User: The target is a DUF1311 domain-containing protein from Brevundimonas.

Target sequence: MILSLVLALTAGPIAVQDRSDAYFSCQSQSKGAGLQACLDNALANEDRFLNAAYRAARQGLDRAETLQLRDRQRAWIRARDAACDSRAADQSDPALARAARTDCLLTWTAERNLWLENTYLTGSRK

Starting minibinder: MQKELDMLKYQYEKLLKDIIDFFKKGKKLTYEQKKEVYKELEELEKEILALAKANGSTEFDEYFI

Modelled complex:
Amino acid sequence: MILSLVLALTAGPIAVQDRSDAYFSCQSQSKGAGLQACLDNALANEDRFLNAAYRAARQGLDRAETLQLRDRQRAWIRARDAACDSRAADQSDPALARAARTDCLLTWTAERNLWLENTYLTGSRK
Amino acid sequence: MQKELDMLKYQYEKLLKDIIDFFKKGKKLTYEQKKEVYKELEELEKEILALAKANGSTEFDEYFI
Repeated sequence: MILSLVLALTAGPIAVQDRSDAYFSCQSQSKGAGLQACLDNALANEDRFLNAAYRAARQGLDRAETLQLRDRQRAWIRARDAACDSRAADQSDPALARAARTDCLLTWTAERNLWLENTYLTGSRK
Repeated sequence: MQKELDMLKYQYEKLLKDIIDFFKKGKKLTYEQKKEVYKELEELEKEILALAKANGSTEFDEYFI
């Protein structure tokens, strides 16, 4: 049995060690105390946007293409979660670890939303 | 109860089609527009799922990842 596994399914990470613009905006607006709540809300919005972009992308696809996109999205979710768990593990302070994880998830998810829109939804299909 | 589900399905599919048509014209939703429009889509999805569950239907299970 030959197992060949290619796991390069991501669109390429933004520099995951850097904080996003959203992170600094949240920090500024919340004066630090509400940073995590601000980041959680931003992530919730991007998760909602991702689900919608995925639903829209499926509408133009046949059955086989739909299953392929679903499998790609599931693999991407696993890659995102693994990368952002690793980012959290780089922080010794639990609060900073949680914020770093959320910021990482936000960044990955926003990039994936743009990829779905550009790949499936723009005026030229494909 | 089935009539209500059919109406919600129609509203959901219409909103989704309008979103797709907007993109097909080469337009993009702003962040603020996404917050409003995609929240409406999500709320319809939740209502559809709740009503489908009450009716014993699994028709919409595949709509989610």

All structures and binding changes here are computed predictions, not measurements. Does L16E+I65L improve the binder?

Reply: No, the prediction is a large regression. Binder L16 originally rests against target R55, A56 and Q59, and the terminal I65 against target Y54. The candidate has no reliable docked structure. A charge in place of the first helix's leucine may be costly, but the two mutations are not separated. The starting design remains the baseline.

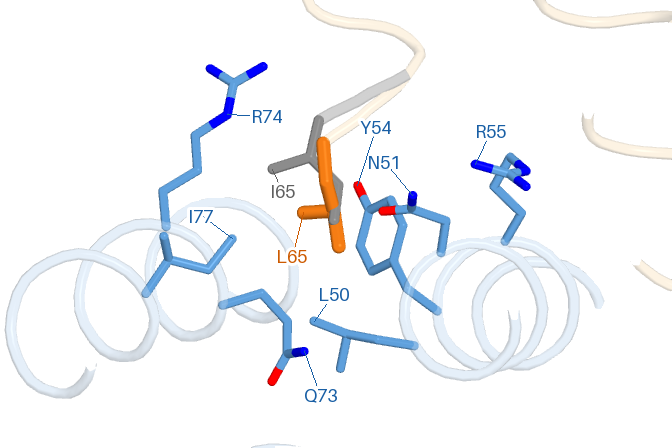
I65L near target Y54, R55 and I77, with the old side chain gray, the new one orange and target residues blue. The close-ups each come from a single predicted structure, whose polar contacts are dashed; the description keeps to bonds found in a majority of the models.

User: Compared with the baseline, does E45L bind better?

Reply: No, predicted binding is on a par. On the binder's second helix, E45 forms a salt bridge with target R55. Leucine lies against that arginine instead, while binder F64 loses contact with it. Nonpolar contact may roughly compensate for the charge pair. The baseline stays.

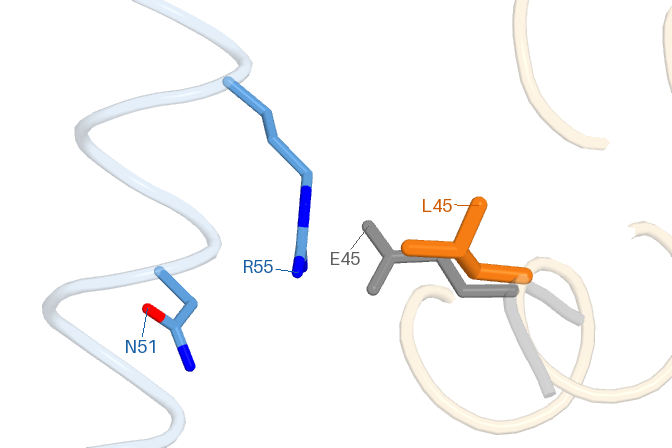
E45L with target N51 and R55.

User: What does E62Q do to the strength of the complex?

Reply: Nothing notable in the model, so it is not kept. This third-helix position retains its backbone hydrogen bond to target R58 but gives up a salt bridge with target R63, and binder F64 again leaves target R55. The salt bridge appears dispensable.

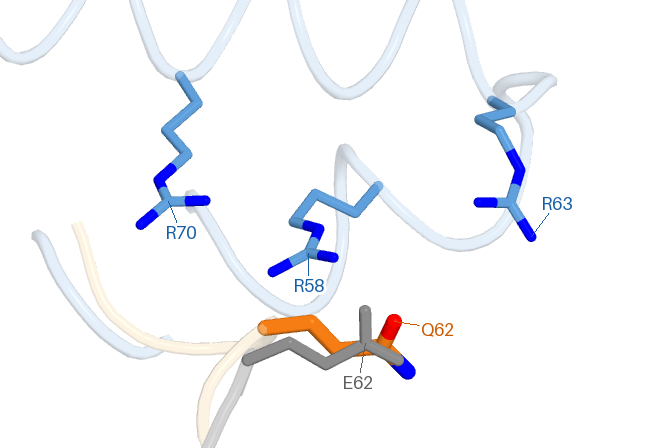
E62Q with target R58, R63 and R70.

User: Is K35V+L41F+E62Q an improvement?

Reply: No, it is a predicted regression and is dropped. Binder K35 touches target N45 and F49, whereas valine reaches only F49. Phenylalanine at 41 keeps the leucine's contact with target A52 and adds R55, and binder I65 gains target I77. Q62 behaves as before. Since E62Q alone is neutral, suspicion falls on the other two, though the contacts do not settle the cause.

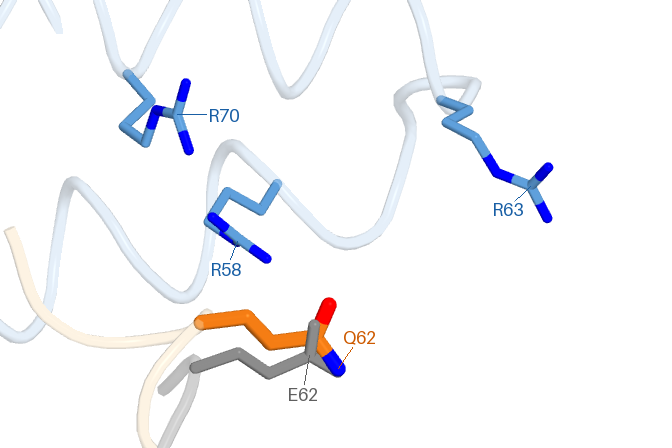
E62Q with target R58, R63 and R70.

User: Does K35Y bind better than the baseline?

Reply: No, predicted binding declines sharply, and the model cannot place the binder with confidence. A rigid aromatic ring may not fit where the flexible lysine lies against target N45 and F49. The baseline is unchanged.

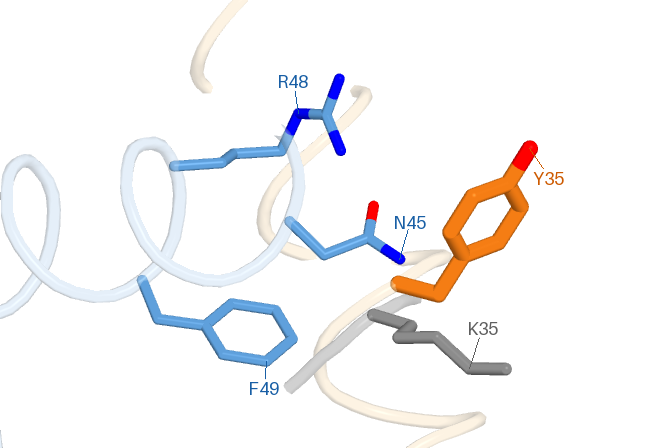
K35Y with target N45, R48 and F49.

User: How does F23P+Y31D affect the complex?

Reply: It is predicted to weaken it, leaving no dependable binding arrangement, and is discarded. In the baseline, binder F23 contacts target E117 and L121, while binder Y31 hydrogen-bonds to target N45 and leans on F49. Both rings disappear, and proline could also distort the first helix. Either mutation might be responsible.

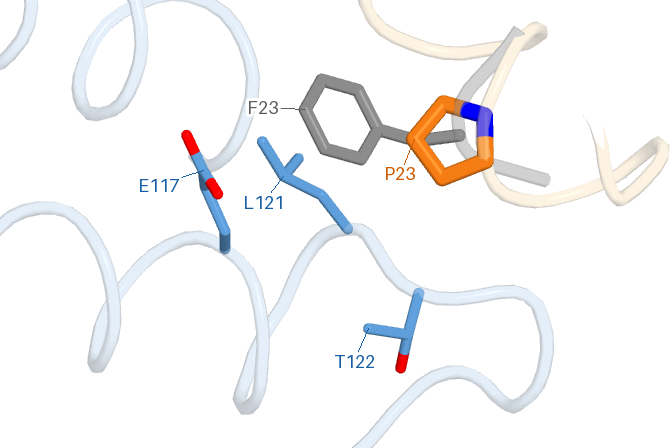
F23P, superimposed on the baseline pose, with target E117, L121 and T122.

User: Does Y31F+E42D+E45W represent an improvement?

Reply: No, the model shows a regression. Binder F31 still meets target F49 but lacks the hydroxyl that bonds to N45. Binder D42 preserves the salt bridge with target R48, and W45 replaces the one with target R55 by packing. Elsewhere, binder Y12, K34 and Y38 gain hydrogen bonds, while K35, Y38 and F64 each lose a packing contact. The missing hydroxyl may matter, but it is not tested alone. None of these is kept.

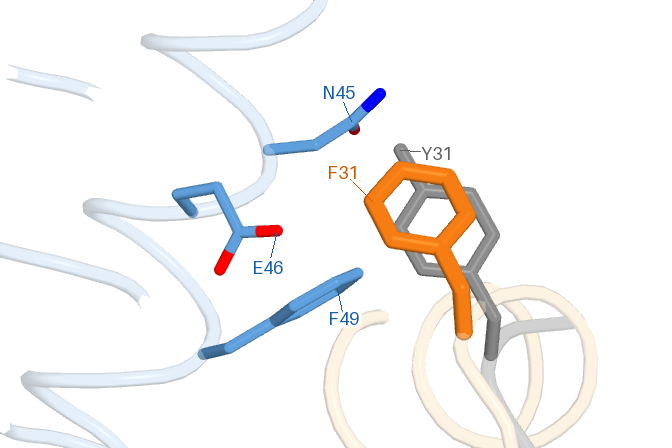
Y31F with target N45, E46 and F49.

User: Has binding improved with E42Y?

Reply: No, it falls steeply in the prediction, with no convincing pose, so the baseline holds. Binder E42 lies along target R48 and pairs with its charge. Tyrosine is neutral and bulkier, which suggests that this spot prefers a compact acid.

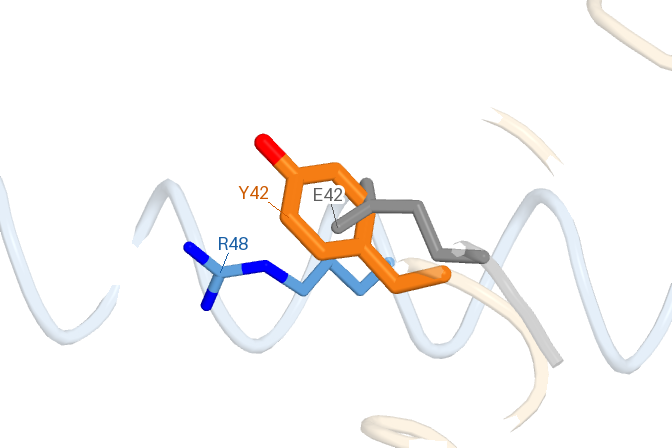
E42Y with target R48.

User: What does I20H+F23L+E62D do to the complex?

Reply: It weakens it in the model and is set aside. Binder I20 touches target A56 and Q59, while histidine touches Q59 and L121. Leucine at 23 keeps target L121 but loses E117. D62 retains the backbone bond to target R58 and switches its salt bridge from R63 to R70. Binder K24 also gains packing and a backbone hydrogen bond with target L121. The smaller residue at 23 or the more polar one at 20 could outweigh those gains.

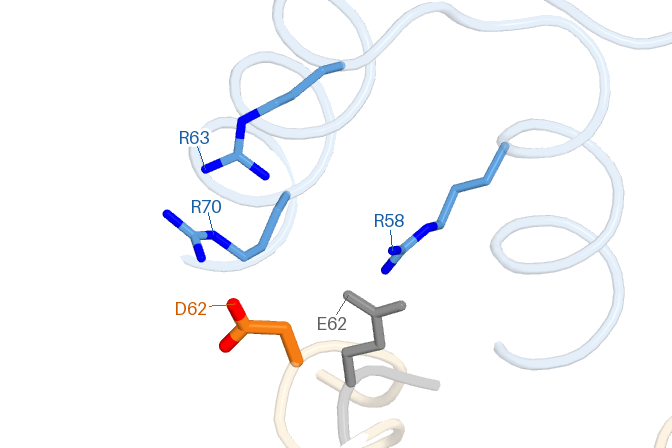
E62D with target R58, R63 and R70.

User: Is I20L an improvement?

Reply: Yes, a predicted improvement, and it becomes the baseline. Leucine keeps target Q59 and trades A56 for L121. Binder K24 now rests on target L121 and hydrogen-bonds to the backbone of Y120, and binder I65 reaches target I77. Histidine makes the same trade, so the benefit may lie in meeting L121 with a nonpolar side chain of suitable shape.

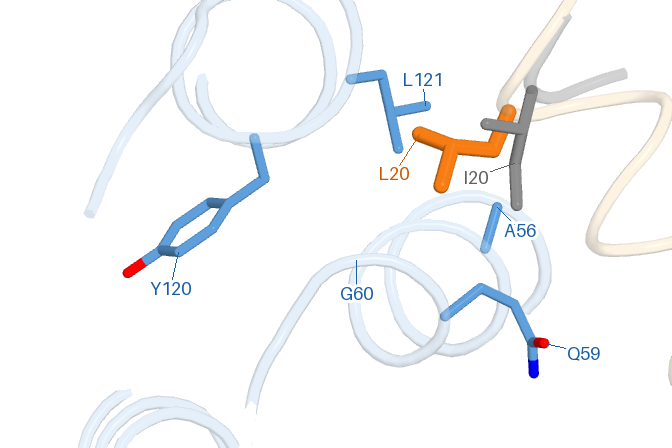
I20L with target A56, Q59, Y120 and L121.

User: Against this baseline, does E13D+K34M bind better?

Reply: No, predicted binding drops heavily and the docking becomes uncertain, so neither is kept. Binder E13 only grazes target Q59, but K34 lies against target F49 and forms a salt bridge with E117. Methionine can mimic lysine's hydrocarbon stem but not its charge, making K34M the likelier cause.

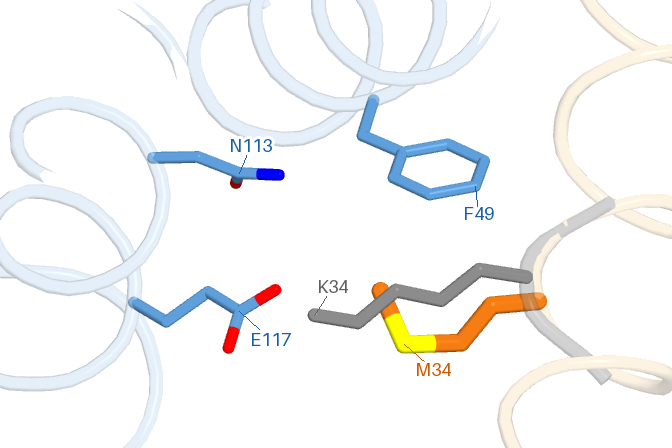
K34M, superimposed on the baseline pose, with target F49, N113 and E117.

User: What does Y12N+F64L do to the strength of the complex?

Reply: It strengthens it in the prediction, and both carry forward. Binder Y12 only brushes target R55, and asparagine has no consistent contact. In the tail, F64 packs against target R55, whereas leucine just skims R55 and R70. Binder I65 gains target R74, and binder Y63 loses a backbone hydrogen bond to target R55. These contacts do not readily explain the gain.

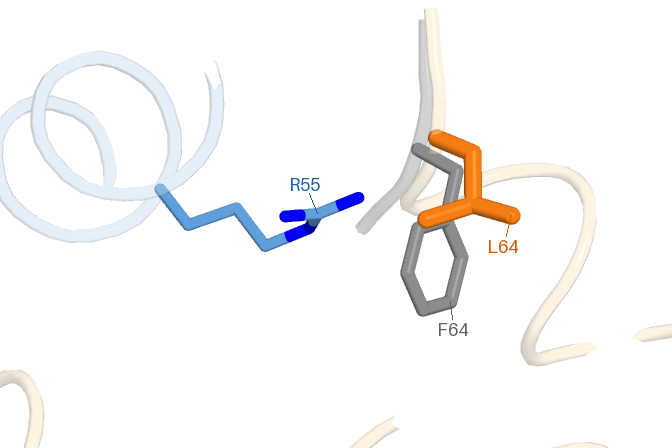
F64L with target R55.

User: Does L16F+E62K+L64A improve on that?

Reply: No, it is a large predicted regression without a trustworthy pose, and the baseline stands. Binder E62 and L64 make only glancing contacts, while L16 sits against target R55, A56 and Q59. Phenylalanine may crowd that site, or lysine at 62 may be repelled by target R58 and R70.

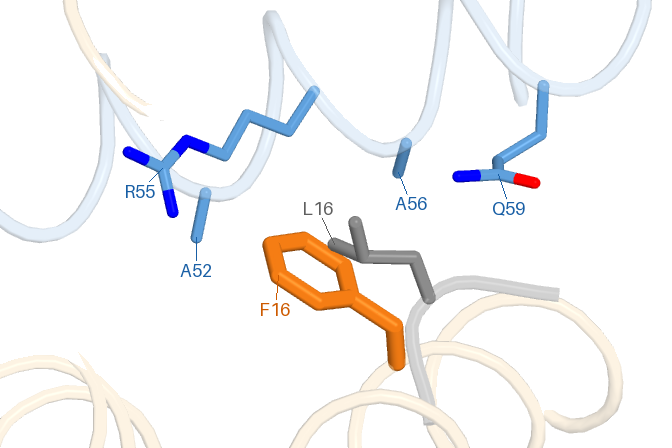
L16F with target A52, R55, A56 and Q59.

User: Is binding better with K17R?

Reply: No, it is computed to be about level, so lysine stays. Binder K17 packs against target Q59, whereas arginine hydrogen-bonds to that residue's backbone. Binder K28 loses a hydrogen bond to target N118, so the changes may cancel.

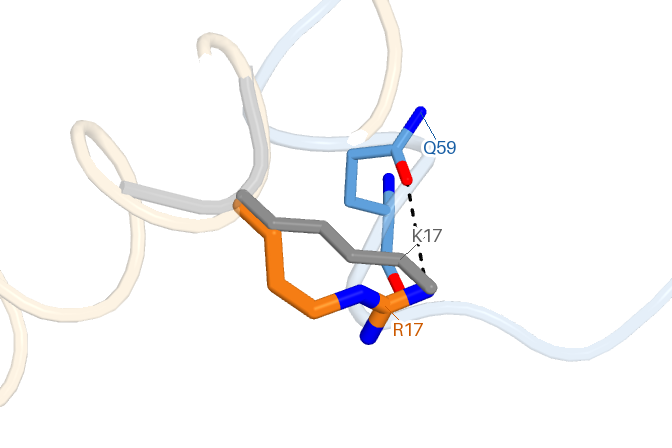
K17R with target Q59.

User: How does K35I+D61E+Y63K change the complex?

Reply: It is predicted to strengthen it, and all three join the baseline. Isoleucine at 35 keeps target F49 and releases N45. Position 61 has no lasting target contact either way. Binder K63 retains the tyrosine's packing and backbone bond with target R58 but leaves R55. The binder's K28 and I65 also lose target N118 and R74, respectively. Isoleucine may suit the F49 ring, although valine makes the same contact in a weaker candidate, and no mutation can be credited alone.

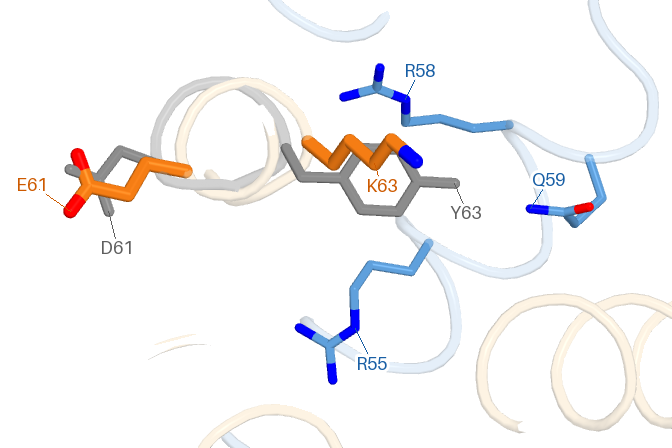
Y63K and D61E with target R55, R58 and Q59.

User: Is K34Q+E62K an improvement?

Reply: No, the model gives a large regression with no settled pose, so it is rejected. Binder K34 normally touches target F49 and pairs with E117, a salt bridge glutamine cannot make. Binder E62 only brushes target R58, but lysine brings a like charge near it. Each echoes a change in an earlier, much weaker candidate, so either could contribute.

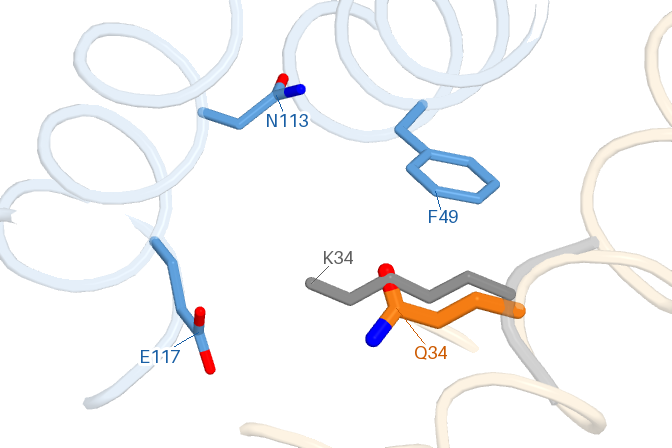
K34Q with target F49, N113 and E117.

User: Which design is best overall, and what does this target want?

Reply: The best carries Y12N+I20L+K35I+D61E+Y63K+F64L. It has a confidently modelled interface and far better predicted binding than the start.

Final sequence: MQKELDMLKYQNEKLLKDILDFFKKGKKLTYEQKIEVYKELEELEKEILALAKANGSTEFEEKLI

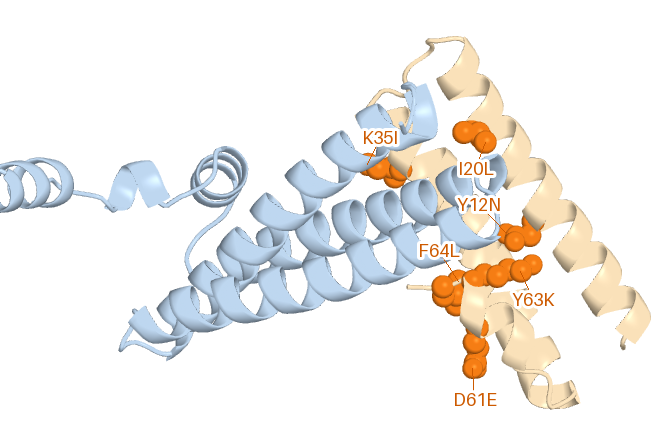
The final complex, with the target pale blue, the binder pale orange and side chains that differ from the start as orange spheres.

The predictions favor a nonpolar face on the binder's first helix, with L16 against target R55, A56 and Q59, and L20 and F23 against target L121. Leucine at 20 is the only gain shown by a single mutation. Beside it, binder K24 bonds to the target backbone at Y120, L121 and G123.

On the second helix, they favor surrounding target F49 with binder Y31, K34, I35 and Y38, and keeping two charge pairs: binder K34 with target E117, and binder E42 with target R48. The salt bridges from binder 45 and 62 appear replaceable, and the best design has no aromatic at 12, 63 or 64.

The clearest things to avoid are tyrosine at binder 35 or 42. Replacing L16, F23 or Y31, neutralizing K34, or placing lysine at 62 also accompanies weaker predicted binding, though only in candidates with several mutations.